An antibody Fv against a DUF1330 domain-containing protein

The target is a DUF1330 domain-containing protein from Pseudomonadota. The site combines a glutamate-rich helix with nearby loops and strands. Every structure and binding effect described here is a computational prediction, not a measurement.

Target sequence: MKGYLVLDLAIKNLEEFLEYAERIPAQIEKHKGKYIVKGVVPEKIEGNWLPERLVVLEFASEKNAKEFLEDTESKKLFKLRHSSTKSNLIYAVGCE

Starting Fv: VH: EVQLVQSGAEVKKPGESLKISCKGSGYDSDDYNAGWVRQMPGKGLEWMGIIDPSTSKARYSPSFQGQVTISADKSITTAYLQWSSLKASDTAMYYCARRNPSSGSSAHALWGQGTLVTVSS VL: DIVMTQTPLSSPVTLGQPASISCRSSQSLDTNLGLILLSWLQQRPGQPPRLLIYEASFRDSGVPDRFSGSGAGTDFTLKISRVEAEDVGVYYCMQLKTVNKTFGGGTKVEIK

In silico complex, binder last:
């Protein structure tokens, strides 16, 4: 079963965020992940939820997603994201 | 409503010190970076530097490194631009700029009204 | 530093006619997350700069739809589809990819 990480973010500190954005793709690829939605400004269709930017990552398995989240180098980069954005991150299992 | 309000115009002599301010209002947080821009009379815009108010770390354009001090007081959402010894060539309009927190934009959407600094003997 | 080159320096335009302003950067303004860190600013006579376009193509709130931005990489264009009297001023491109932000030299739009 593929696993999905969904990230809702708003940039507070552009310079730190760009450092994160430059380095995080290598960590995603290391753990068999890829971008499905890459930081676009979503279009509101209905309801009150409107992320400022949306990221969706697909991982080959839940194990791969978990290893990405626990990787020491990933965690260093997550600190950059946490200090540079207001963000929310959730995990969901895929259909396949 | 989010606004940037700068301190008033200044008339100074060479060698005097000066500190001008840019106060934000309506911000939810003092974590957004503040930038300073110079516009010499009849000229274009020049980036001077930026400050992260959460860390108080300023970063300067090479042309302004050592020429000015950028600082912030996050408790009152205010950024400062300071000279220890003004020169006649510092005569210019000075703008502050910040990101608009109600936008997903990476851009500096909020600009202060400007502070005219005139330095003459 | 990323050098920003604007053309033309001056764009006299007949009222109601289009205007086009070019901006070229010495390095790509693309990022790994699809952000294109190029903004367009308007400065009307005697006023502070105003954001028109962010991330190359998105209009800021309250900007009329006669303004449009396009481009990626190193080449960018601002278009005004029908110039109005209130559009007189100087237009600047600005890169935000590096800590040391840089501006183009400006393009003066005026009614001829």
């Amino acid at each position: 079963m593929k696993g999905y990480l969904v990230l809702d973010l708003a940039i507070k500190n552009l310079e730190e965020f760009l450092e994160y954005a430059e380095r995080i793709p290598a960590q995603i690829e290391k753990h068999k992940g890829k971008y499905i939605v890459k930081g676009v400004v979503p279009e509101k269709i209905e309801g009150n939820w409107l992320p400022e930017r949306l990221v969706v990552l697909e991982f080959a398995s839940e194990k791969n997603a978990k290893e990405f989240l626990e990787d020491t180098e990933s965690k260093k980069l997550f600190k950059l994201r946490h200090s540079s954005t207001k963000s929310n991150l959730i995990y969901a299992v895929g259909c396949e | 409503e989010v606004q940037l309000v700068q301190s008033g115009a200044e008339v100074k002599k060479p060698g005097e010190s000066l500190k001008i301010s840019c106060k934000g209002s309506g911000y939810d947080s003092d974590d957004y970076n503040a930038g300073w821009v110079r516009q010499m009379p009849g000229k274009g815009l020049e980036w001077m530097g930026i400050i992260d108010p959460s860390t108080s770390k300023a970063r300067y354009s090479p042309s302004f490194q050592g020429q000015v001090t950028i600082s912030a007081d996050k408790s009152i959402t205010t950024a400062y631009l300071q000279w220890s010894s003004l020169k006649a060539s510092d005569t210019a309009m000075y703008y502050c700029a910040r990101r608009n927190p109600s936008s997903g934009s990476s851009a500096h959407a909020l600009w202060g009204q400007g502070t005219l600094v005139t330095v003459s003997s | 530093d990323i050098v920003m080159t604007q053309t033309p320096l001056s764009s006299p335009v007949t009222l109601g006619q289009p205007a086009s302003i070019s901006c070229r950067s010495s390095q790509s303004l693309d990022t790994n997350l699809g952000l294109i860190l190029l903004s367009w600013l308007q400065q009307r006579p005697g006023q502070p700069p105003r954001l028109l376009i962010y991330e190359a193509s998105f209009r800021d709130s309250g900007v009329p739809d006669r303004f449009s931005g396009s481009g990626a990489g190193t080449d960018f264009t601002l278009k005004i589809s029908r110039v109005e009297a209130e559009d007189v001023g100087v237009y600047y491109c600005m890169q935000l990819k590096t800590v040391n932000k840089t501006f183009g030299g400006g393009t003066k739009v005026e009614i001829k």

Binder residues are marked HC (heavy chain) or LC (light chain), and unmarked residues are the target's. Numbering is sequential along each chain. At the start, CDR-H1 lies against target K12, N13 and E15, CDR-H3 reaches I11 and R53, and CDR-L1 covers a patch around F17 and Y35.

Incorporating HC R99Y is predicted to leave affinity about the same. In CDR-H3, the arginine rests against target I11 and hydrogen-bonds to its backbone, while tyrosine lies against K12 and L14 instead. The new packing may offset the lost bond. The starting design remains the running best.

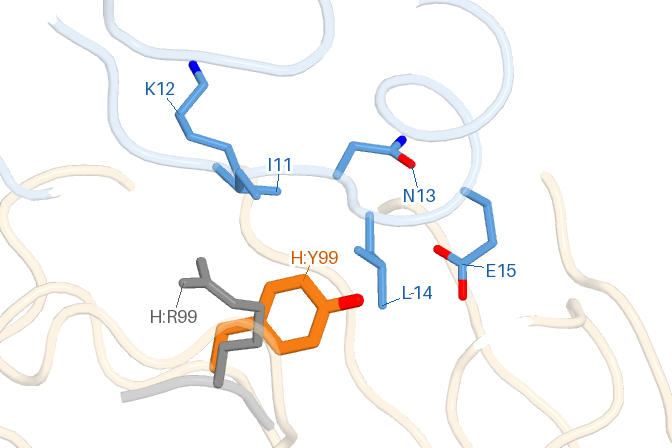
HC R99Y beside target I11, K12, N13, L14 and E15, with the old side chain gray, the new one orange and target residues blue. The close-ups each come from a single predicted structure, whose polar contacts are dashed; the discussion ignores those that don't recur across predictions.

Given LC L33I, the model expects essentially unaltered binding. The CDR-L1 leucine touches target F17, A21, Y35 and K38. Isoleucine keeps only F17 and A21, and LC V99 leaves E15. Hydrophobic cover over part of this patch may suffice, but the substitution is not kept.

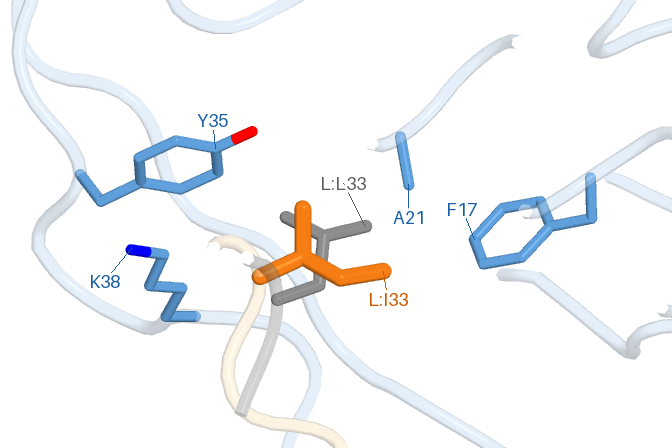
LC L33I with target F17, A21, Y35 and K38.

Here's what HC N33M + HC R99G + HC G104R does to this binder: it keeps predicted affinity roughly unchanged. The CDR-H1 methionine still touches target N13 but loses asparagine's hydrogen bond to E15, and the new glycine gives up I11. In CDR-H3, HC R104 trades a backbone bond with R53 for a bond to the P42 backbone and contact with L50 and E52. Gains and losses may cancel, and the running best stands.

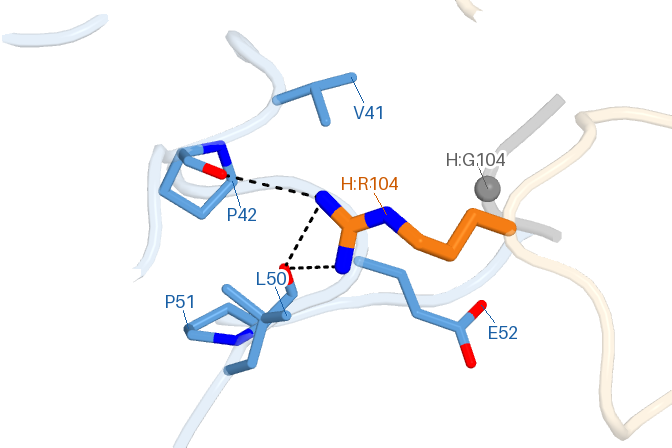
HC G104R with target V41, P42, L50, P51 and E52.

Incorporating HC G104R alone is predicted to boost affinity. In place of glycine's bond to target R53, arginine hydrogen-bonds to the backbone of L50 and P51. A long donor side chain probably suits this loop's carbonyls. Elsewhere, HC D31 and HC N33 gain backbone bonds to N13 and HC N33 reaches E16, while HC D52 and LC N32 lose bonds to N13 and E22, respectively. This variant becomes the running best.

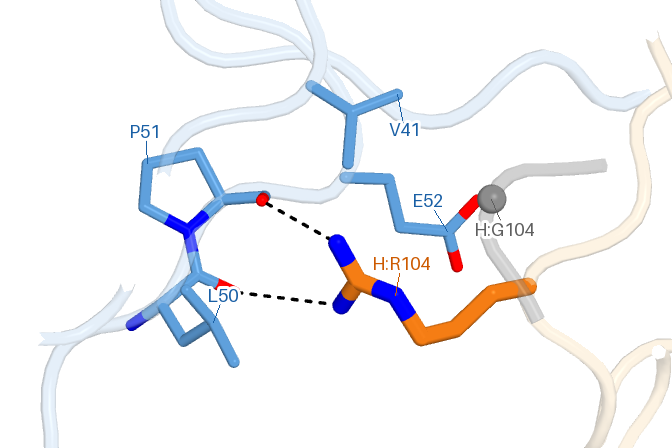
HC G104R with target V41, L50, P51 and E52.

Given HC D31E, the model expects much the same binding. The CDR-H1 aspartate makes a salt bridge with target K12 and a backbone bond to N13. Glutamate holds no lasting contact, and HC N33 lets go of N13 and E16. The contacts do not explain why this costs so little. Aspartate stays.

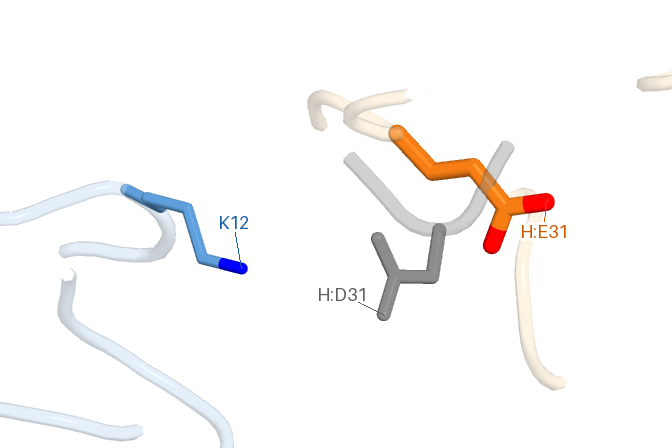
HC D31E with target K12.

Here's what HC N33L + HC D52N + HC R104D does: it sharply lowers predicted affinity. Leucine keeps target N13 but loses the hydrogen bonds to E15 and E16. In CDR-H2, asparagine turns a close approach of like charges into a hydrogen bond with E16. HC D104 loses the L50 and P51 backbone and only grazes E52, which may repel it. The losses seem to dominate, though their shares are unclear, and the variant is dropped.

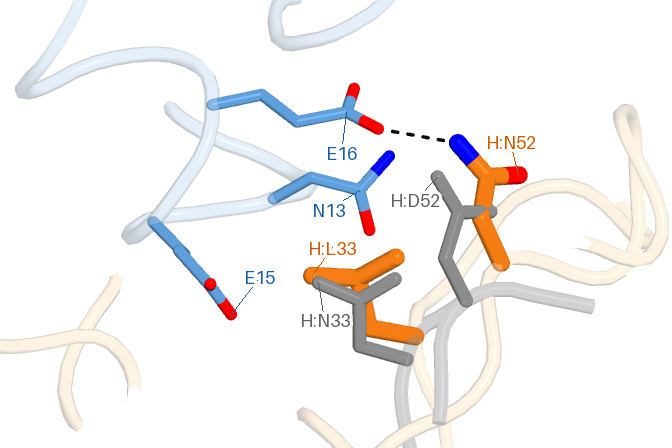
HC N33L + HC D52N with target N13, E15 and E16.

Incorporating HC N33L alone is expected to reduce affinity. Leucine still touches target N13, but the hydrogen bonds to N13, E15 and E16 disappear, as do HC I50's contact with E15 and HC R59's salt bridge with E16. A nonpolar side chain appears poorly suited to this acidic end of the helix, and asparagine stays. The drop is smaller than in the previous variant, suggesting that the other substitutions there together added harm.

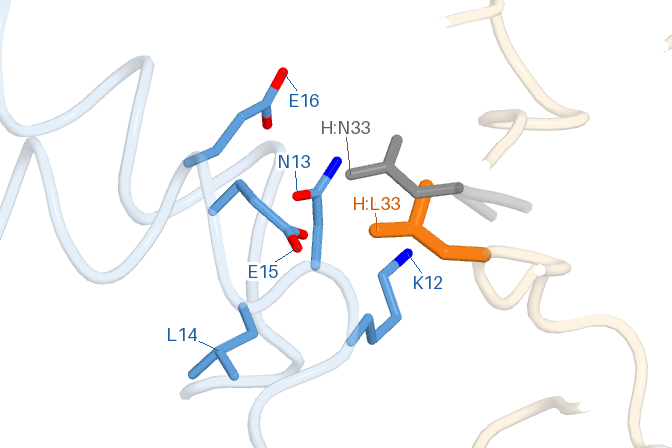
HC N33L with target K12, N13, L14, E15 and E16.

Given HC D31S + HC Y32Q + HC N33Q, the model expects diminished binding. Serine touches target K12 without the salt bridge, and HC Q32 only brushes the lysine that tyrosine lay against. HC Q33 bonds to E15 and the L14 backbone but loses the bonds to N13 and E16. Polarity alone seems insufficient in CDR-H1, although no single substitution can be blamed. None is kept.

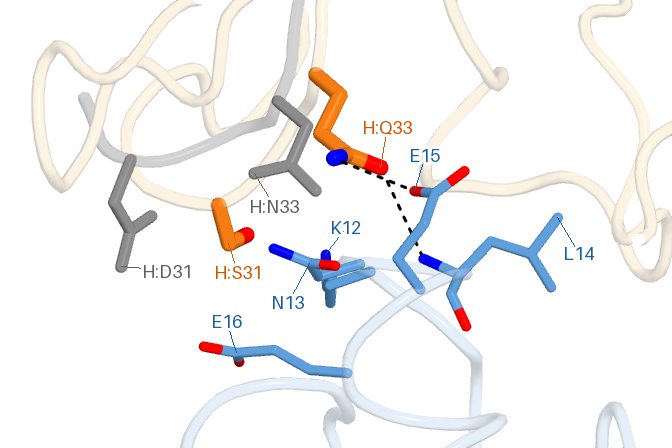
HC D31S + HC N33Q with target K12, N13, L14, E15 and E16.

Here's what LC K101N does: it lowers computed affinity. The CDR-L3 lysine forms a salt bridge with target E15, whereas the shorter, neutral asparagine finds no stable partner. HC N33 also loses its bond to E15. HC R59 and LC V99 pick up that glutamate, apparently without making up the difference, so lysine stays.

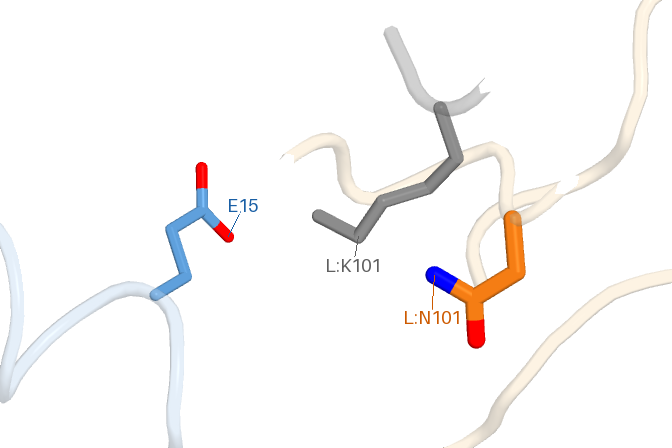
LC K101N with target E15.

Incorporating HC Y32Q + HC N33M + LC K101Y is predicted to reduce affinity. Glutamine scarcely reaches target K12, methionine replaces the bonds to N13, E15 and E16 with a glancing contact on E15, and LC Y101 offers E15 a hydrogen bond in place of a salt bridge. A thinner polar network around E15 is a plausible cause. The running best is unchanged.

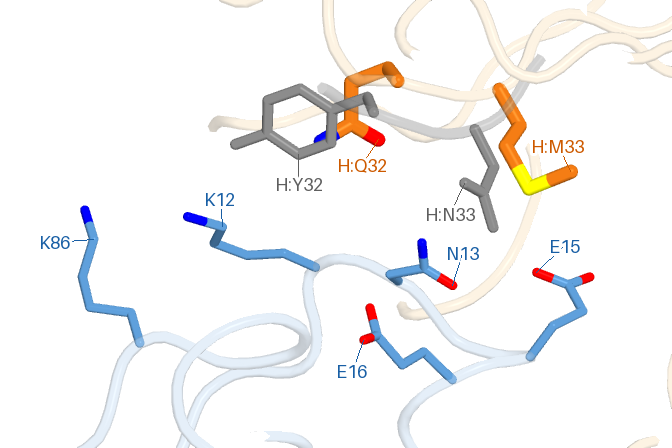
HC Y32Q + HC N33M with target K12, N13, E15, E16 and K86.

Given HC Y32L, the model expects binding to stay about level. Leucine loses tyrosine's contact with target K12, but HC D31 settles against that lysine and the bonds around N13 rearrange. The ring therefore seems dispensable, though the substitution is not carried forward.

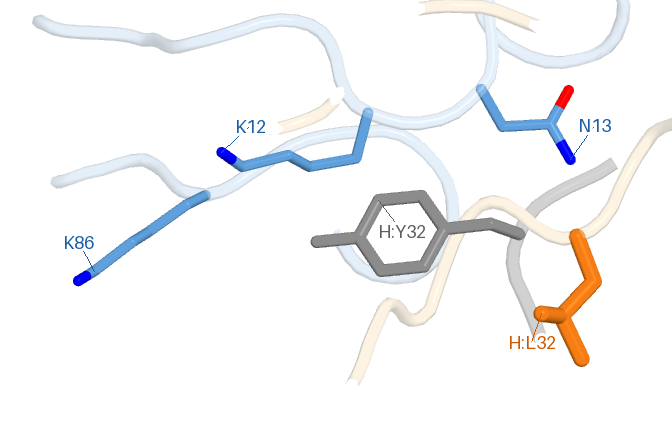
HC Y32L with target K12, N13 and K86.

Here's what HC S105A + LC F58R + LC V99L does: it raises predicted affinity. In CDR-L3, leucine reaches target E15, which valine does not steadily touch in the running best. In CDR-L2, arginine keeps phenylalanine's contact with V41, despite bringing its charge near R53. HC position 105 stays clear of the target either way, but nearby HC A107 gains contact with L14. The added packing may explain the gain, though no substitution is isolated. All three enter the running best.

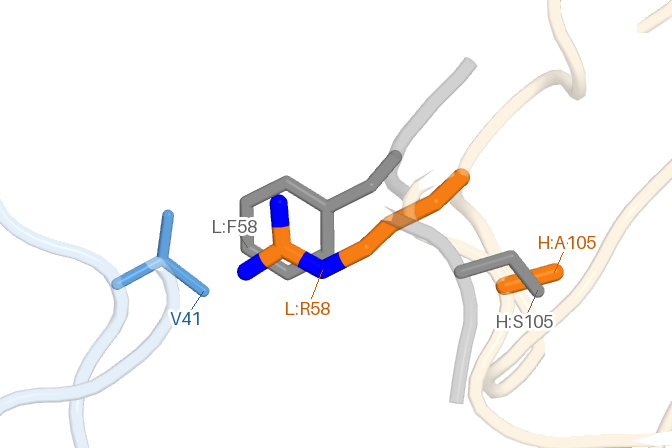
HC S105A + LC F58R with target V41.

Incorporating LC G34S is expected to boost affinity. The CDR-L1 glycine has no persistent contact. Serine pairs backbone to backbone with target K38, makes a further hydrogen bond to that backbone, touches V40 and bonds to R53 through its own main chain. A small polar residue appears to fasten the loop to this strand. The variant becomes the running best.

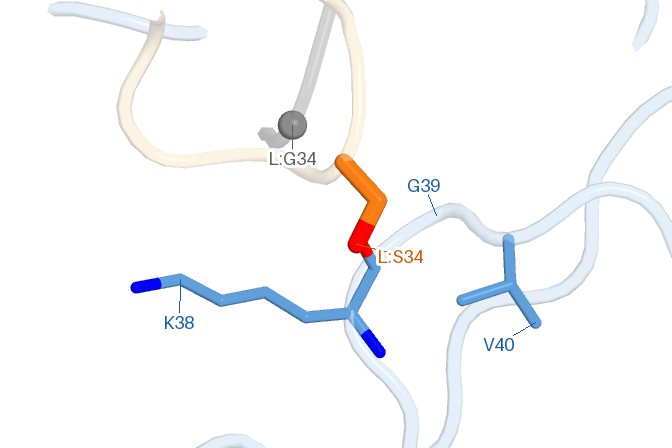
LC G34S with target K38, G39 and V40.

Given HC D31S + HC S106T + LC L33D, the model expects weaker binding. HC S31 loses the salt bridge with target K12, while the CDR-H3 threonine touches I11 as serine did. LC D33 keeps F17 but loses Y35 and K38, and HC R99 loses its I11 packing and E52 salt bridge. Placing a charge on the aromatic patch is a likely cost, but it is not tested alone. The variant is dropped.

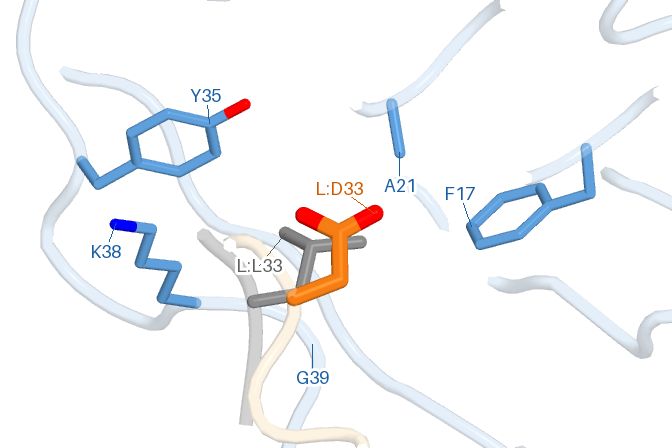
LC L33D with target F17, A21, Y35, K38 and G39.

Here's what HC N33M alone does: it greatly lowers predicted affinity. Methionine stays against target N13 but makes none of asparagine's hydrogen bonds to N13, E15 and E16, and HC D31 also loses its bond to N13. As with leucine, nonpolar bulk seems unable to replace this network. Asparagine stays.

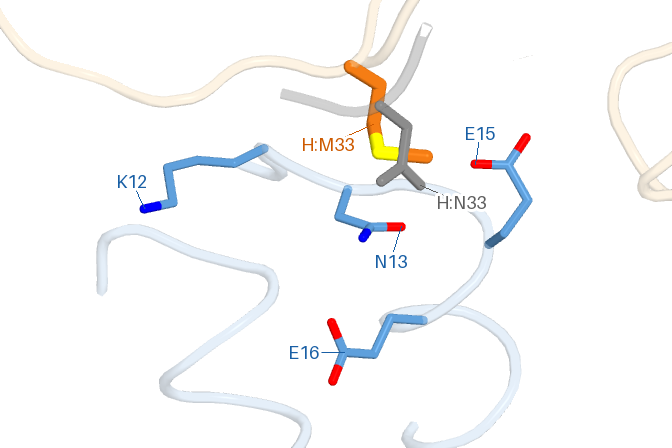
HC N33M with target K12, N13, E15 and E16.

The overall best design carries HC G104R + HC S105A + LC G34S + LC F58R + LC V99L. It is predicted to bind far better than the start, with a confidently modelled interface.

Final Fv: VH: EVQLVQSGAEVKKPGESLKISCKGSGYDSDDYNAGWVRQMPGKGLEWMGIIDPSTSKARYSPSFQGQVTISADKSITTAYLQWSSLKASDTAMYYCARRNPSSRASAHALWGQGTLVTVSS VL: DIVMTQTPLSSPVTLGQPASISCRSSQSLDTNLSLILLSWLQQRPGQPPRLLIYEASRRDSGVPDRFSGSGAGTDFTLKISRVEAEDVGVYYCMQLKTLNKTFGGGTKVEIK

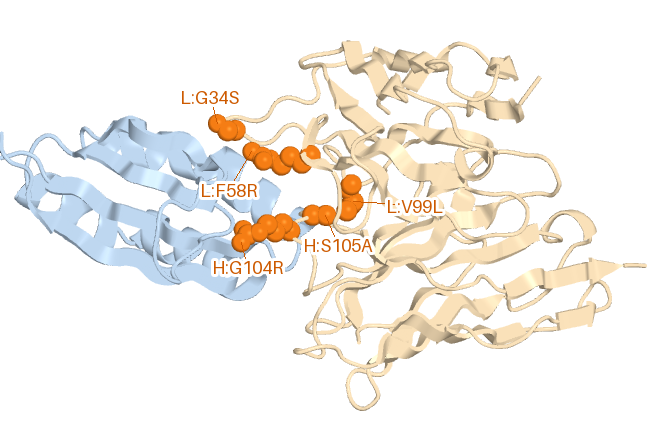
The final complex, with the target pale blue, the binder pale orange and side chains that differ from the start as orange spheres.

The predictions favor hydrogen-bond donors and positive charge around target E15 and E16, especially asparagine at HC 33 and lysine at LC 101. They also favor arginine at HC 104, reaching the loop from L50 to E52, and serine at LC 34, bonding to the K38 backbone. Leucine or isoleucine at LC 33 suits the F17 patch, while HC A105, LC R58 and LC L99 are supported only as a set. HC 31 tolerates glutamate, HC 32 leucine and HC 99 tyrosine, without gain. The predictions argue against leucine or methionine at HC 33 and against removing the charge at LC 101. From combined variants only, they also caution against aspartate at HC 104 or LC 33, serine at HC 31 and glutamine at HC 32 or HC 33.